A protein surface that mixes grease with charge poses an awkward chemical problem. At this site on a zinc-ribbon domain-containing protein, tryptophans and valines lay close to acidic side chains. A binder had to cover the oily parts without depriving the charged ones of water or a polar partner.

Target sequence: MSDNYLTVIPTDPYWQPGRDAAERASAALSRILPDDARRGLEAKWHDSVEVVWCGVNLKRILCPRCGAECDPGWWAEAVSQRCDEGFAALVVTVPCCEAETSLNDLVYDWPMGFARFRIEVLYPNRSWLADEELATLADALGHPLRQILIHI

Starting binder, a 71-residue miniprotein: NLIIETLKKIKNILLKAKFYIGFMINYLEEKPTEENLKKVEEFMELLREVYYDLMEKIDEIFKLVEEAKKQ

Predicted starting complex, target first:
């Protein structure tokens, strides 16, 4: 059986909430989830930025400057090297046009990102949150959010 | 602690392997075209490199554990 997660992360990879904000956002998400999915909900703080990978859903990664497809091998190596340093920086030079950008700003054909905080739900028993639902969570947390459906 | 640092490197090596396998699965699920099969072969070569890097780090762990037992 494959694991499926619904994960929400702040748009700023280095931002973290206080405990009260995380509890408000978790409670809001719990009210949105089907009853049988609430047990899988967990908020997590990380000491350093981690990659929040979307699993086998990701196929293409595009440069935000020129739109060219980034080589996935280059991307995987760039992520691994910065992971060795705890993702202290996410800056990369894209090979297509040699522009400087952030790993967090690359255009992923299936949403994914980088974060020091996440709220995730194992087996959410639903698909993507509606825009209004995501906005409710962001208001409760006090920071803009994005969502990731993870299949691994 | 050198053992912990080496274990962290193993975690990052496995992260690369996870990405390579994910890309290969995605290419094959789309369609096993000649182009996609060629990309899979390229990622399999990268995965072979991961195998050798991993074995080197495992050997390093064994040495560090033996050294720690002497203390």
């Amino acid at each position: 059986m494959s694991d499926n997660y619904l994960t929400v992360i702040p748009t700023d990879p280095y931002w973290q909430p206080g405990r009260d904000a995380a509890e408000r956002a978790s409670a809001a998400l719990s009210r949105i989830l089907p009853d049988d999915a609430r047990r899988g909900l967990e908020a997590k703080w990380h000491d350093s930025v981690e990659v929040v990978w979307c699993g086998v859903n990701l196929k293409r990664i595009l440069c935000p400057r020129c739109g060219a497809e980034c080589d996935p091998g280059w991307w995987a190596e760039a992520v691994s090297q910065r992971c060795d340093e705890g993702f202290a920086a996410l800056v990369v030079t894209v090979p297509c046009c040699e522009a400087e950008t952030s790993l967090n700003d690359l255009v992923y054909d299936w949403p994914m990102g980088f974060a020091r905080f996440r709220i995730e739900v194992l087996y959410p028993n639903r698909s993507w949150l509606a825009d209004e639902e995501l906005a409710t969570l962001a208001d409760a947390l006090g920071h803009p959010l994005r969502q990731i459906l993870i299949h691994i | 602690n050198l053992i912990i640092e080496t274990l962290k490197k193993i975690k990052n090596i496995l992260l690369k392997a996870k990405f390579y396998i994910g890309f290969m699965i995605n290419y094959l699920e789309e369609k096993p075209t000649e182009e996609n099969l060629k990309k899979v072969e390229e990622f399999m070569e990268l995965l072979r490199e991961v195998y050798y890097d991993l074995m080197e780090k495992i050997d390093e762990i064994f040495k560090l554990v033996e050294e720690a037992k002497k203390q």

All structures and outcomes here were computed, with binding judged by scoring predicted interfaces rather than by measurement. Every substitution was made in the binder, and each step was compared with the parent sequence, the best design up to that point.

## Step 1: Position 62

Phe62→Gln left the ranking essentially unchanged. Neither side chain at this helix 2 position made steady contact with the target, so the parent sequence stayed.

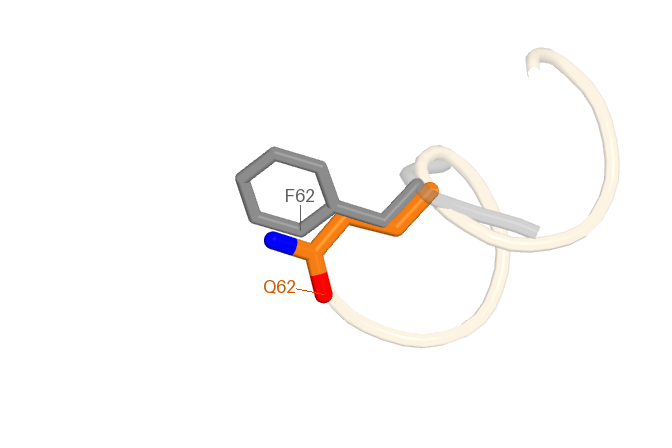
Phe62→Gln, with the old binder overlaid on the new pose, the old side chain gray and the new one orange; target residues, blue in these close-ups, are too distant to appear. The close-ups each come from a single predicted structure, whose polar contacts are dashed; the description keeps to bonds found in a majority of the models.

## Step 2: Position 23

Phe23→Ala was predicted to be severely damaging. From helix 1, the phenylalanine had lain against target Leu58, Pro72 and Trp75, and without it no reliable binding pose emerged. A methyl group was probably too small to cover that hydrophobic patch.

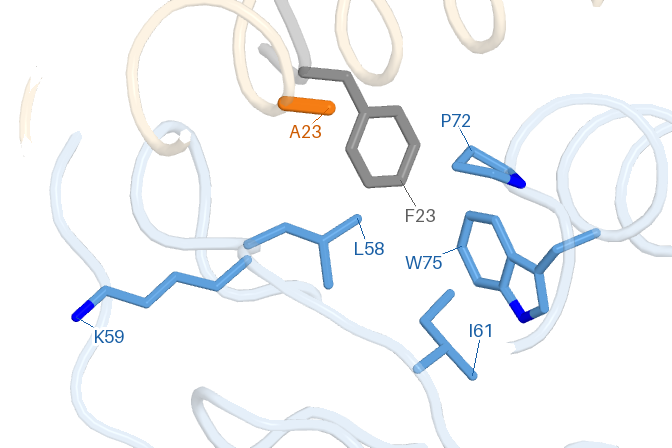
Phe23→Ala beside target Leu58, Pro72 and Trp75.

## Step 3: Position 12

Asn12→Asp was predicted to be tolerated, without improving on the parent sequence. The helix 1 asparagine had touched target Cys83 and hydrogen-bonded to Asp84. Aspartate reached target Ser80 and bonded to the Asp84 backbone, which may have offset bringing two negative charges together.

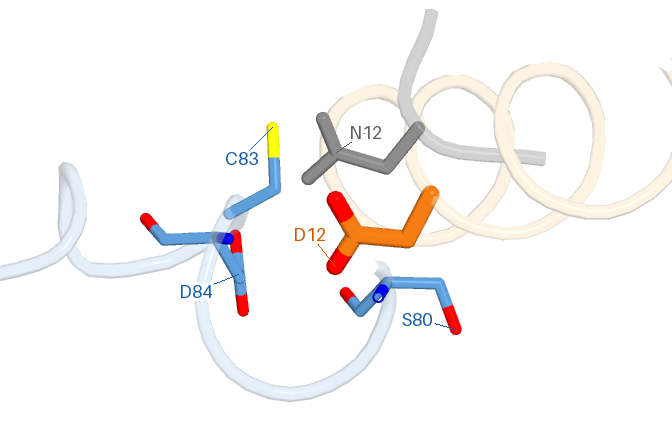
Asn12→Asp with target Ser80, Cys83 and Asp84.

## Step 4: Positions 18, 22 and 54

With Lys18→Ser + Gly22→Ala + Leu54→Tyr, computed binding went up. On helix 1, serine kept lysine's contact with target Trp53, while alanine reached target Leu58 where glycine had only grazed Trp53 and Val56. Position 54, on helix 2, had no steady partner either way. Binder Asn12 also gained hydrogen bonds to target Ser80.

Alanine favors helices more than glycine does, which may have helped, but no substitution was tested alone. All three were carried forward.

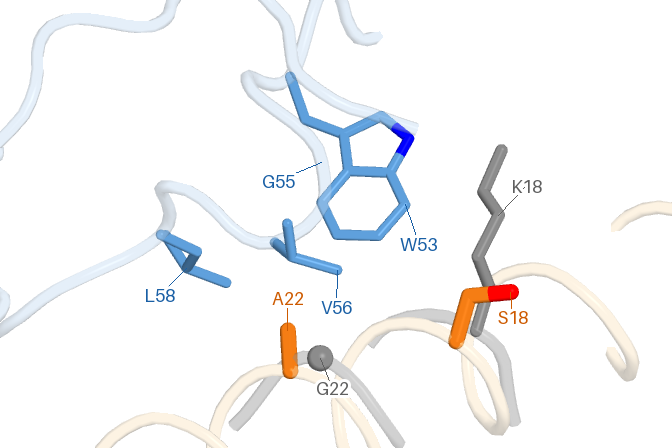
Gly22→Ala and Lys18→Ser near target Trp53, Val56 and Leu58.

## Step 5: Positions 12, 16 and 30

Asn12→Tyr + Lys16→Ile + Glu30→Trp ranked far lower, and no dependable pose was found. In helix 1 of the parent sequence, Asn12 had hydrogen-bonded to target Ser80 and Asp84, while Lys16 and Glu30 had formed salt bridges with target Glu77 and Arg60, respectively. Greasier side chains probably suited these polar partners poorly, though the blame could not be divided.

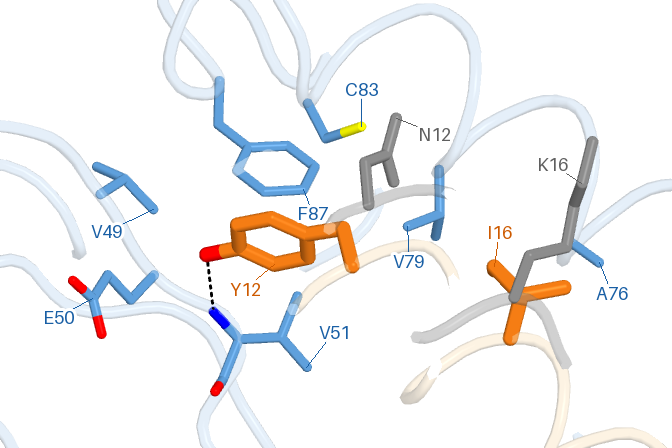
Asn12→Tyr and Lys16→Ile with target Val51, Ala76, Val79 and Cys83.

## Step 6: Positions 12, 19 and 20

The combination Asn12→Met + Phe19→Arg + Tyr20→Met was greatly inferior by the score. These helix 1 changes also left the model without a convincing complex. Phe19 had nestled among target Trp53, Trp75, Ala76 and Val79, an unwelcoming place for a charge. Arginine was thus a plausible culprit, but Asn12's hydrogen bonds and Tyr20's contact with target Ala76 were disturbed too.

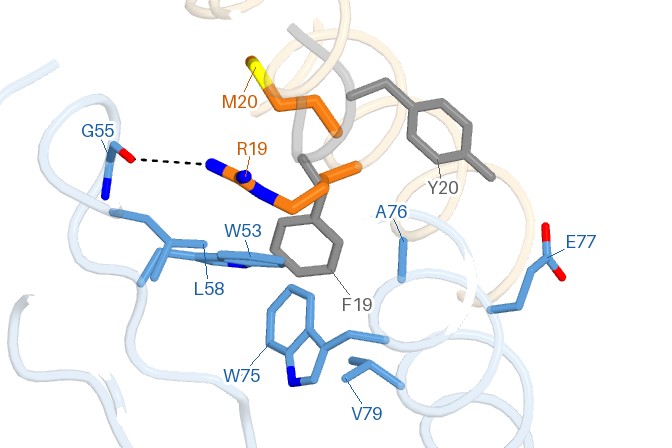
Phe19→Arg and Tyr20→Met among target Trp53, Trp75, Ala76 and Val79.

## Step 7: Positions 12, 26 and 43

Computed binding went down with Asn12→Gly + Asn26→Asp + Phe43→Tyr. Glycine reduced Asn12's polar network to a backbone hydrogen bond with target Ser80. Asp26, further along helix 1, kept its contact with target Lys59 and added bonds to the backbone there. On helix 2, position 43 traded packing against target Pro72 for a hydrogen bond to Gly73. The new bonds apparently did not repay the losses.

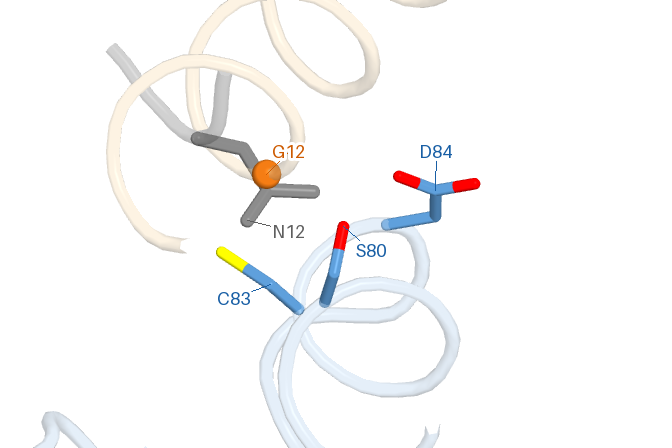
Asn12→Gly next to target Ser80, Cys83 and Asp84.

## Step 8: Position 43

On its own, Phe43→Tyr ranked lower. The tyrosine again bonded to the backbone of target Gly73 in place of resting on Pro72, and binder Ala22 and Phe23 both lost touch with target Leu58. Accommodating the hydroxyl may have loosened nearby hydrophobic packing, which could also account for some of the previous step's decline.

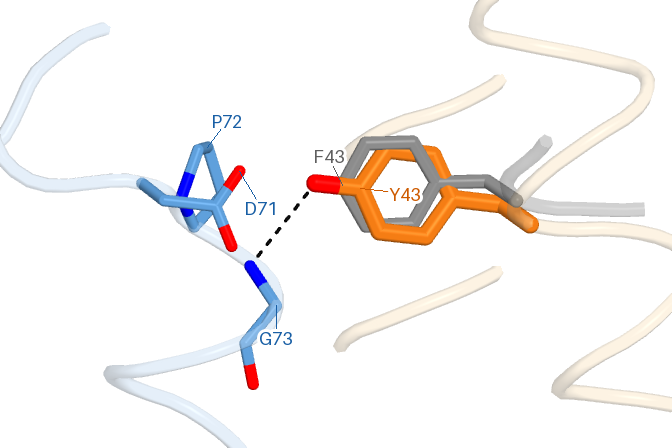
Phe43→Tyr beside target Asp71, Pro72 and Gly73.

## Step 9: Position 27

Tyr27→Trp was predicted to be advantageous. The helix 1 tyrosine had merely brushed target Glu69 and Pro72, whereas tryptophan settled against Pro72, and binder Ala22 gained contact with target Trp53. Proline rings pair well with aromatic faces, so the larger indole probably closed a gap. This variant became the parent sequence.

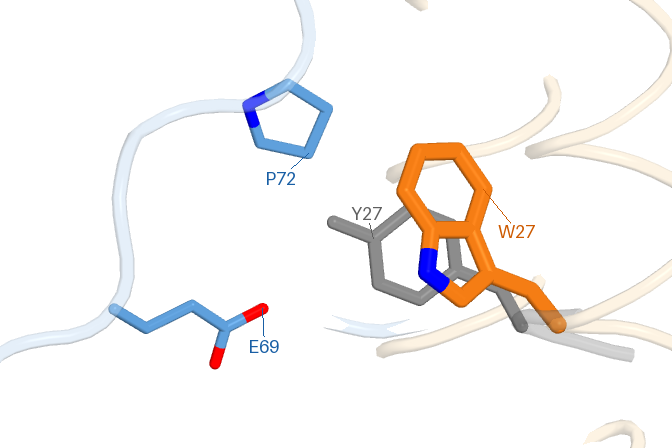
Tyr27→Trp with target Glu69 and Pro72.

## Step 10: Positions 42, 49 and 53

Glu42→Leu + Glu49→Lys + Asp53→Leu was superior by the score and was kept. None of these helix 2 positions held a steady target contact before or after, yet the pose shifted. Binder Lys11 gained a salt bridge with target Glu50, and binder Ala22 and Ile25 met target Val56, while packing on Leu58 was lost. Removing negative charge may have suited the acidic target, but the effect appeared indirect.

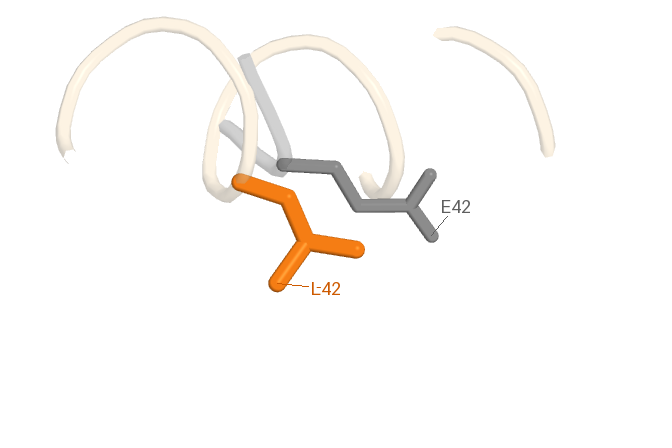
Glu42→Leu, with the old binder overlaid on the new pose and no target residue near enough to draw.

## Step 11: Position 57

Lys57→Thr raised computed binding and joined the parent sequence. Neither residue at this helix 2 position engaged the target steadily. Elsewhere, binder Lys9 formed a salt bridge with target Asp84, and binder Lys11 and Asn12 packed against target Glu50 and Asp84, respectively. The contacts did not reveal how threonine brought this about.

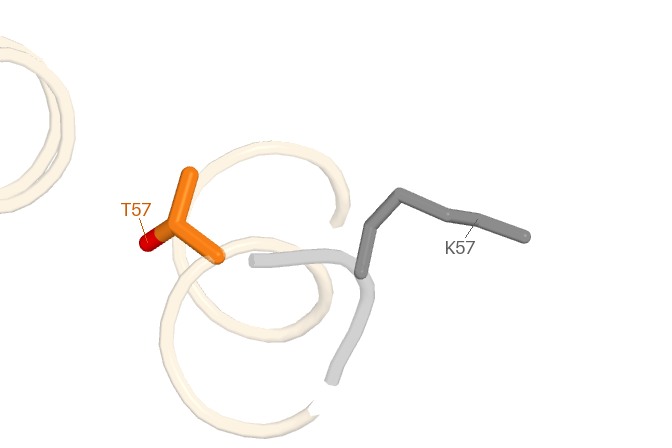
Lys57→Thr, with the old binder overlaid on the new pose and the target out of range.

## Step 12: Positions 9, 26 and 48

Lys9→Leu + Asn26→Asp + Arg48→Asn was predicted to be damaging. Leucine gave up the salt bridge to target Asp84. Asp26 gained one with target Lys59 but lost asparagine's bonds to the Val56 and Leu58 backbone. On helix 2, Asn48 offered target Asp3 a hydrogen bond where arginine had made a salt bridge. The lost charge pairs and backbone bonds may together have outweighed the gain.

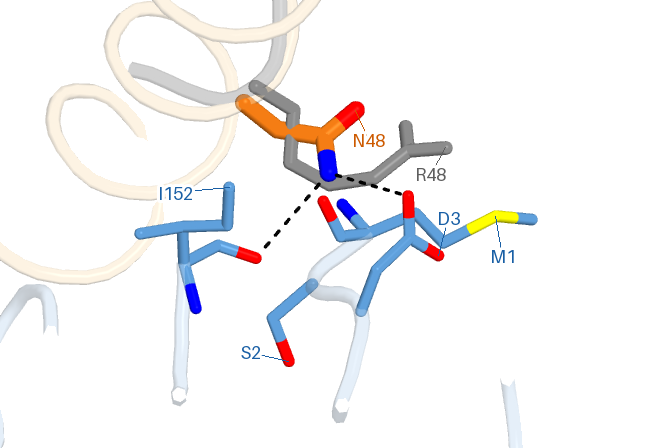
Arg48→Asn near target Met1, Ser2, Asp3 and Ile152.

## Step 13: Positions 18, 45 and 52

The score hardly moved with Ser18→Met + Glu45→Lys + Tyr52→Lys, so the parent sequence remained. Methionine lay on target Trp53 as serine had, and position 45 on helix 2 had little contact to lose. Lys52 abandoned tyrosine's hydrogen bonds to target Asp3 and Tyr5 and its packing on Ile152. New contacts, including binder Tyr51 with target Tyr5, may have compensated.

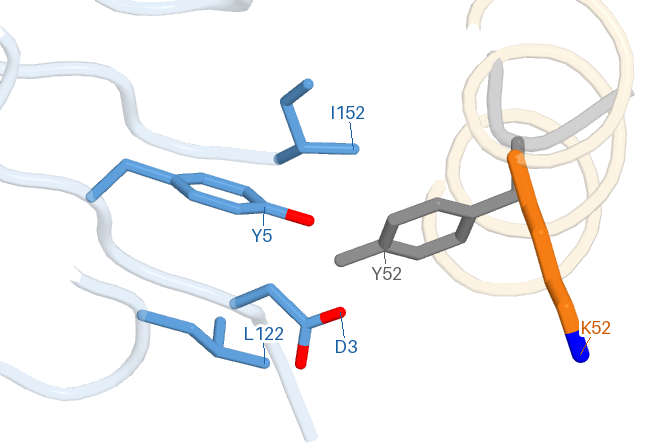
Tyr52→Lys with target Asp3, Tyr5 and Ile152.

## Step 14: Position 52

Tyr52→His ranked about level with the parent sequence and was not adopted. Histidine kept none of tyrosine's contacts, and binder Arg48 lost its salt bridge to target Asp3. Meanwhile, binder Met44 and Met55 reached target His151 and Arg118, respectively, suggesting that helix 2 could trade one set of contacts for another.

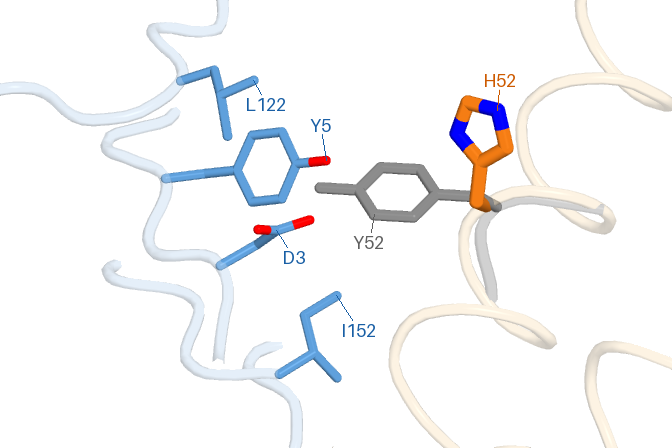
Tyr52→His with target Asp3, Tyr5 and Ile152.

## Step 15: Position 54

Tyr54→Phe sent computed binding sharply down. The helix 2 tyrosine had only skimmed target Glu50 and Val51, and phenylalanine had no steady partner. The pose nonetheless shifted, gaining packing on target Leu58 and Pro72 but breaking the links from binder Lys9 to target Asp84 and from binder Tyr20 to target Glu77. Tyrosine's own contacts did not explain why one hydroxyl mattered so much.

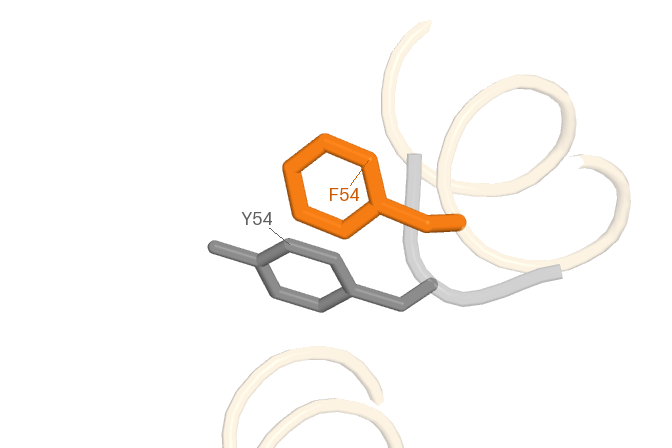
Tyr54→Phe, with the old binder overlaid on the new pose and no target residue close enough to show.

## Step 16: Positions 18, 22 and 59

Ser18→Arg + Ala22→Val + Asp59→Arg was markedly inferior by the score. Arg18 still touched target Trp53, and Val22 still met Trp53 and Val56, but binder Asn26 lost its bond to the Val56 backbone, perhaps through crowding. On helix 2, reversing the charge of binder Asp59 removed a salt bridge with target Lys44. Any of the three could have contributed.

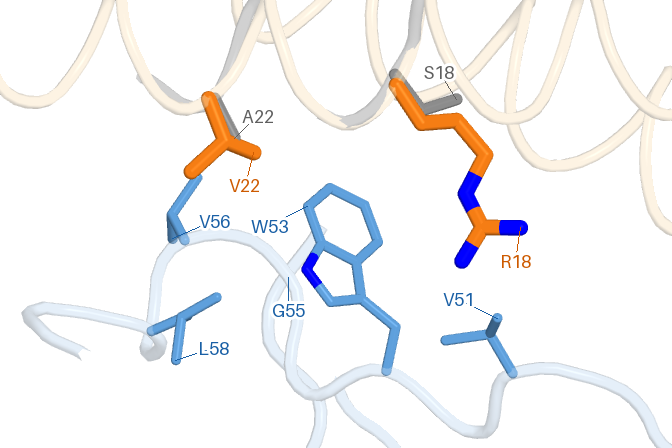
Ala22→Val and Ser18→Arg against target Trp53 and Val56.

## Step 17: Position 47

Leu47→Lys lowered the ranking. From helix 2, leucine had packed against target Trp53 and Ile152. Lysine kept Ile152, reached Val56 and bonded to the His151 backbone, but let go of Trp53. Binder Lys9 and Asn12 also lost polar links to the target. A charged tip was probably a poor exchange for leucine in these oily surroundings.

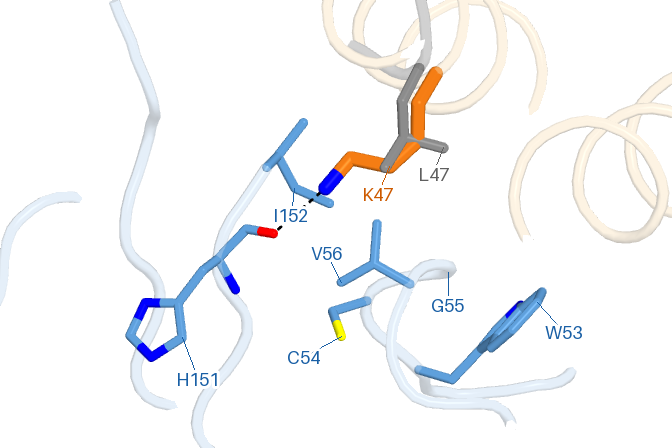
Leu47→Lys among target Trp53, Val56, His151 and Ile152.

## Step 18: Positions 16, 22 and 62

Lys16→Glu + Ala22→Ser + Phe62→Gln was predicted to be highly damaging, with no trustworthy pose. Glutamate put a like charge where lysine had paired with target Glu77, and serine brought a hydroxyl to where alanine had met target Trp53 and Val56. Phe62 by now rested on target Trp45, His46 and Asp47, so its harmless replacement in step 1 no longer cleared it of suspicion.

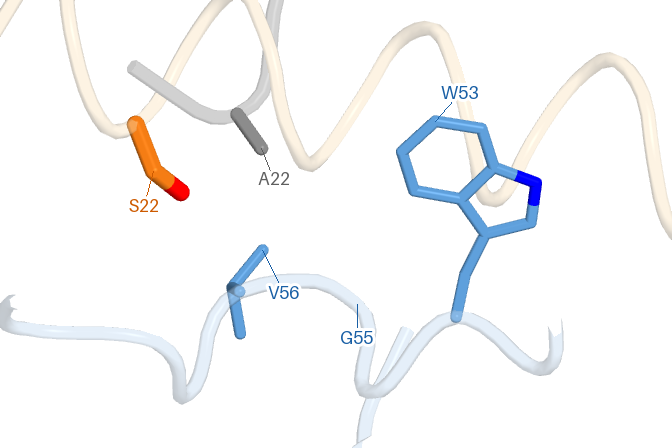
Ala22→Ser beside target Trp53, Gly55 and Val56.

## Step 19: Position 52

Tyr52→Met was predicted to be tolerated but brought no gain. As with histidine, the contacts to target Asp3, Tyr5 and Ile152 vanished while binder Met44 and Met55 found new partners. Tyrosine looked well connected, yet it appeared replaceable.

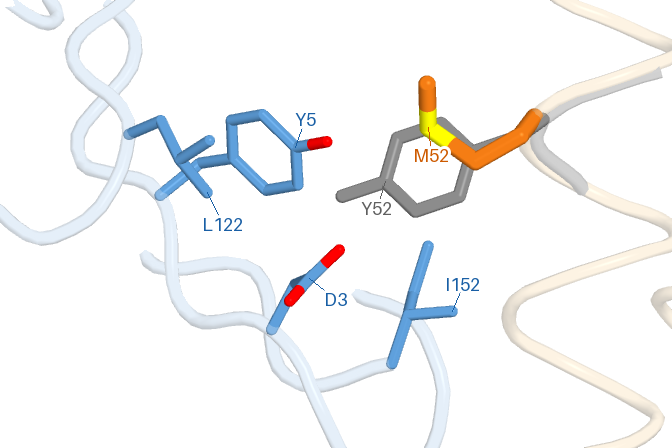
Tyr52→Met with target Asp3, Tyr5 and Ile152.

## What the predictions favored

The best design came from step 11 and ranked far above the start, with a confidently modelled interface. It carried Lys18→Ser + Gly22→Ala + Tyr27→Trp + Glu42→Leu + Glu49→Lys + Asp53→Leu + Leu54→Tyr + Lys57→Thr.

Its sequence: NLIIETLKKIKNILLKASFYIAFMINWLEEKPTEENLKKVELFMELLRKVYYLYMETIDEIFKLVEEAKKQ

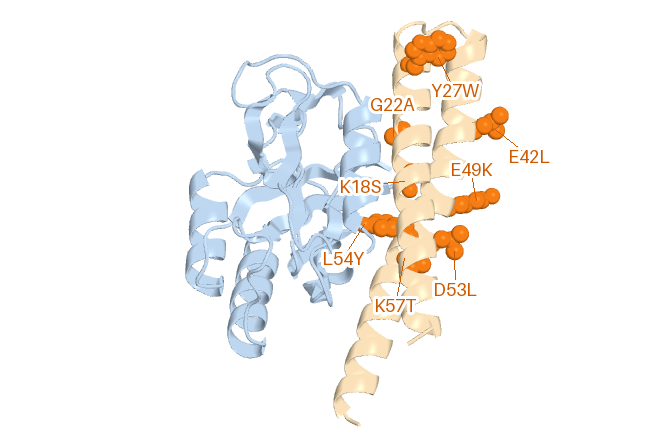
The whole final complex, with the target pale blue, the binder pale orange and side chains that differ from the start as orange spheres.

The predictions favored a hydrophobic center, with binder Phe19 and Phe23 covering the target patch around Trp75 and Ala76, and binder Leu47 against target Trp53 and Ile152. Small, nonpolar Ala22 fitted beside target Trp53 and Val56. The evidence was most direct for Phe23 and Leu47, which were replaced singly.

Around that center, the models favored complementary polar groups, though mostly on evidence from combined substitutions. Binder Lys9, Lys11 and Lys16 paired with target Asp84, Glu50 and Glu77, respectively, and binder Asp59 with target Lys44. Binder Asn12 and Asn26 supplied compact hydrogen bonding, while position 52 accepted varied side chains. Trp27, Tyr54 and Thr57 were also preferred, despite having no steady contact in the final model.

The changes to avoid, by these predictions, were shrinking Phe23, putting charge into the oily center, adding a hydroxyl at binder position 43 or removing it at 54, and stripping or reversing the charges that faced the target's acidic side chains.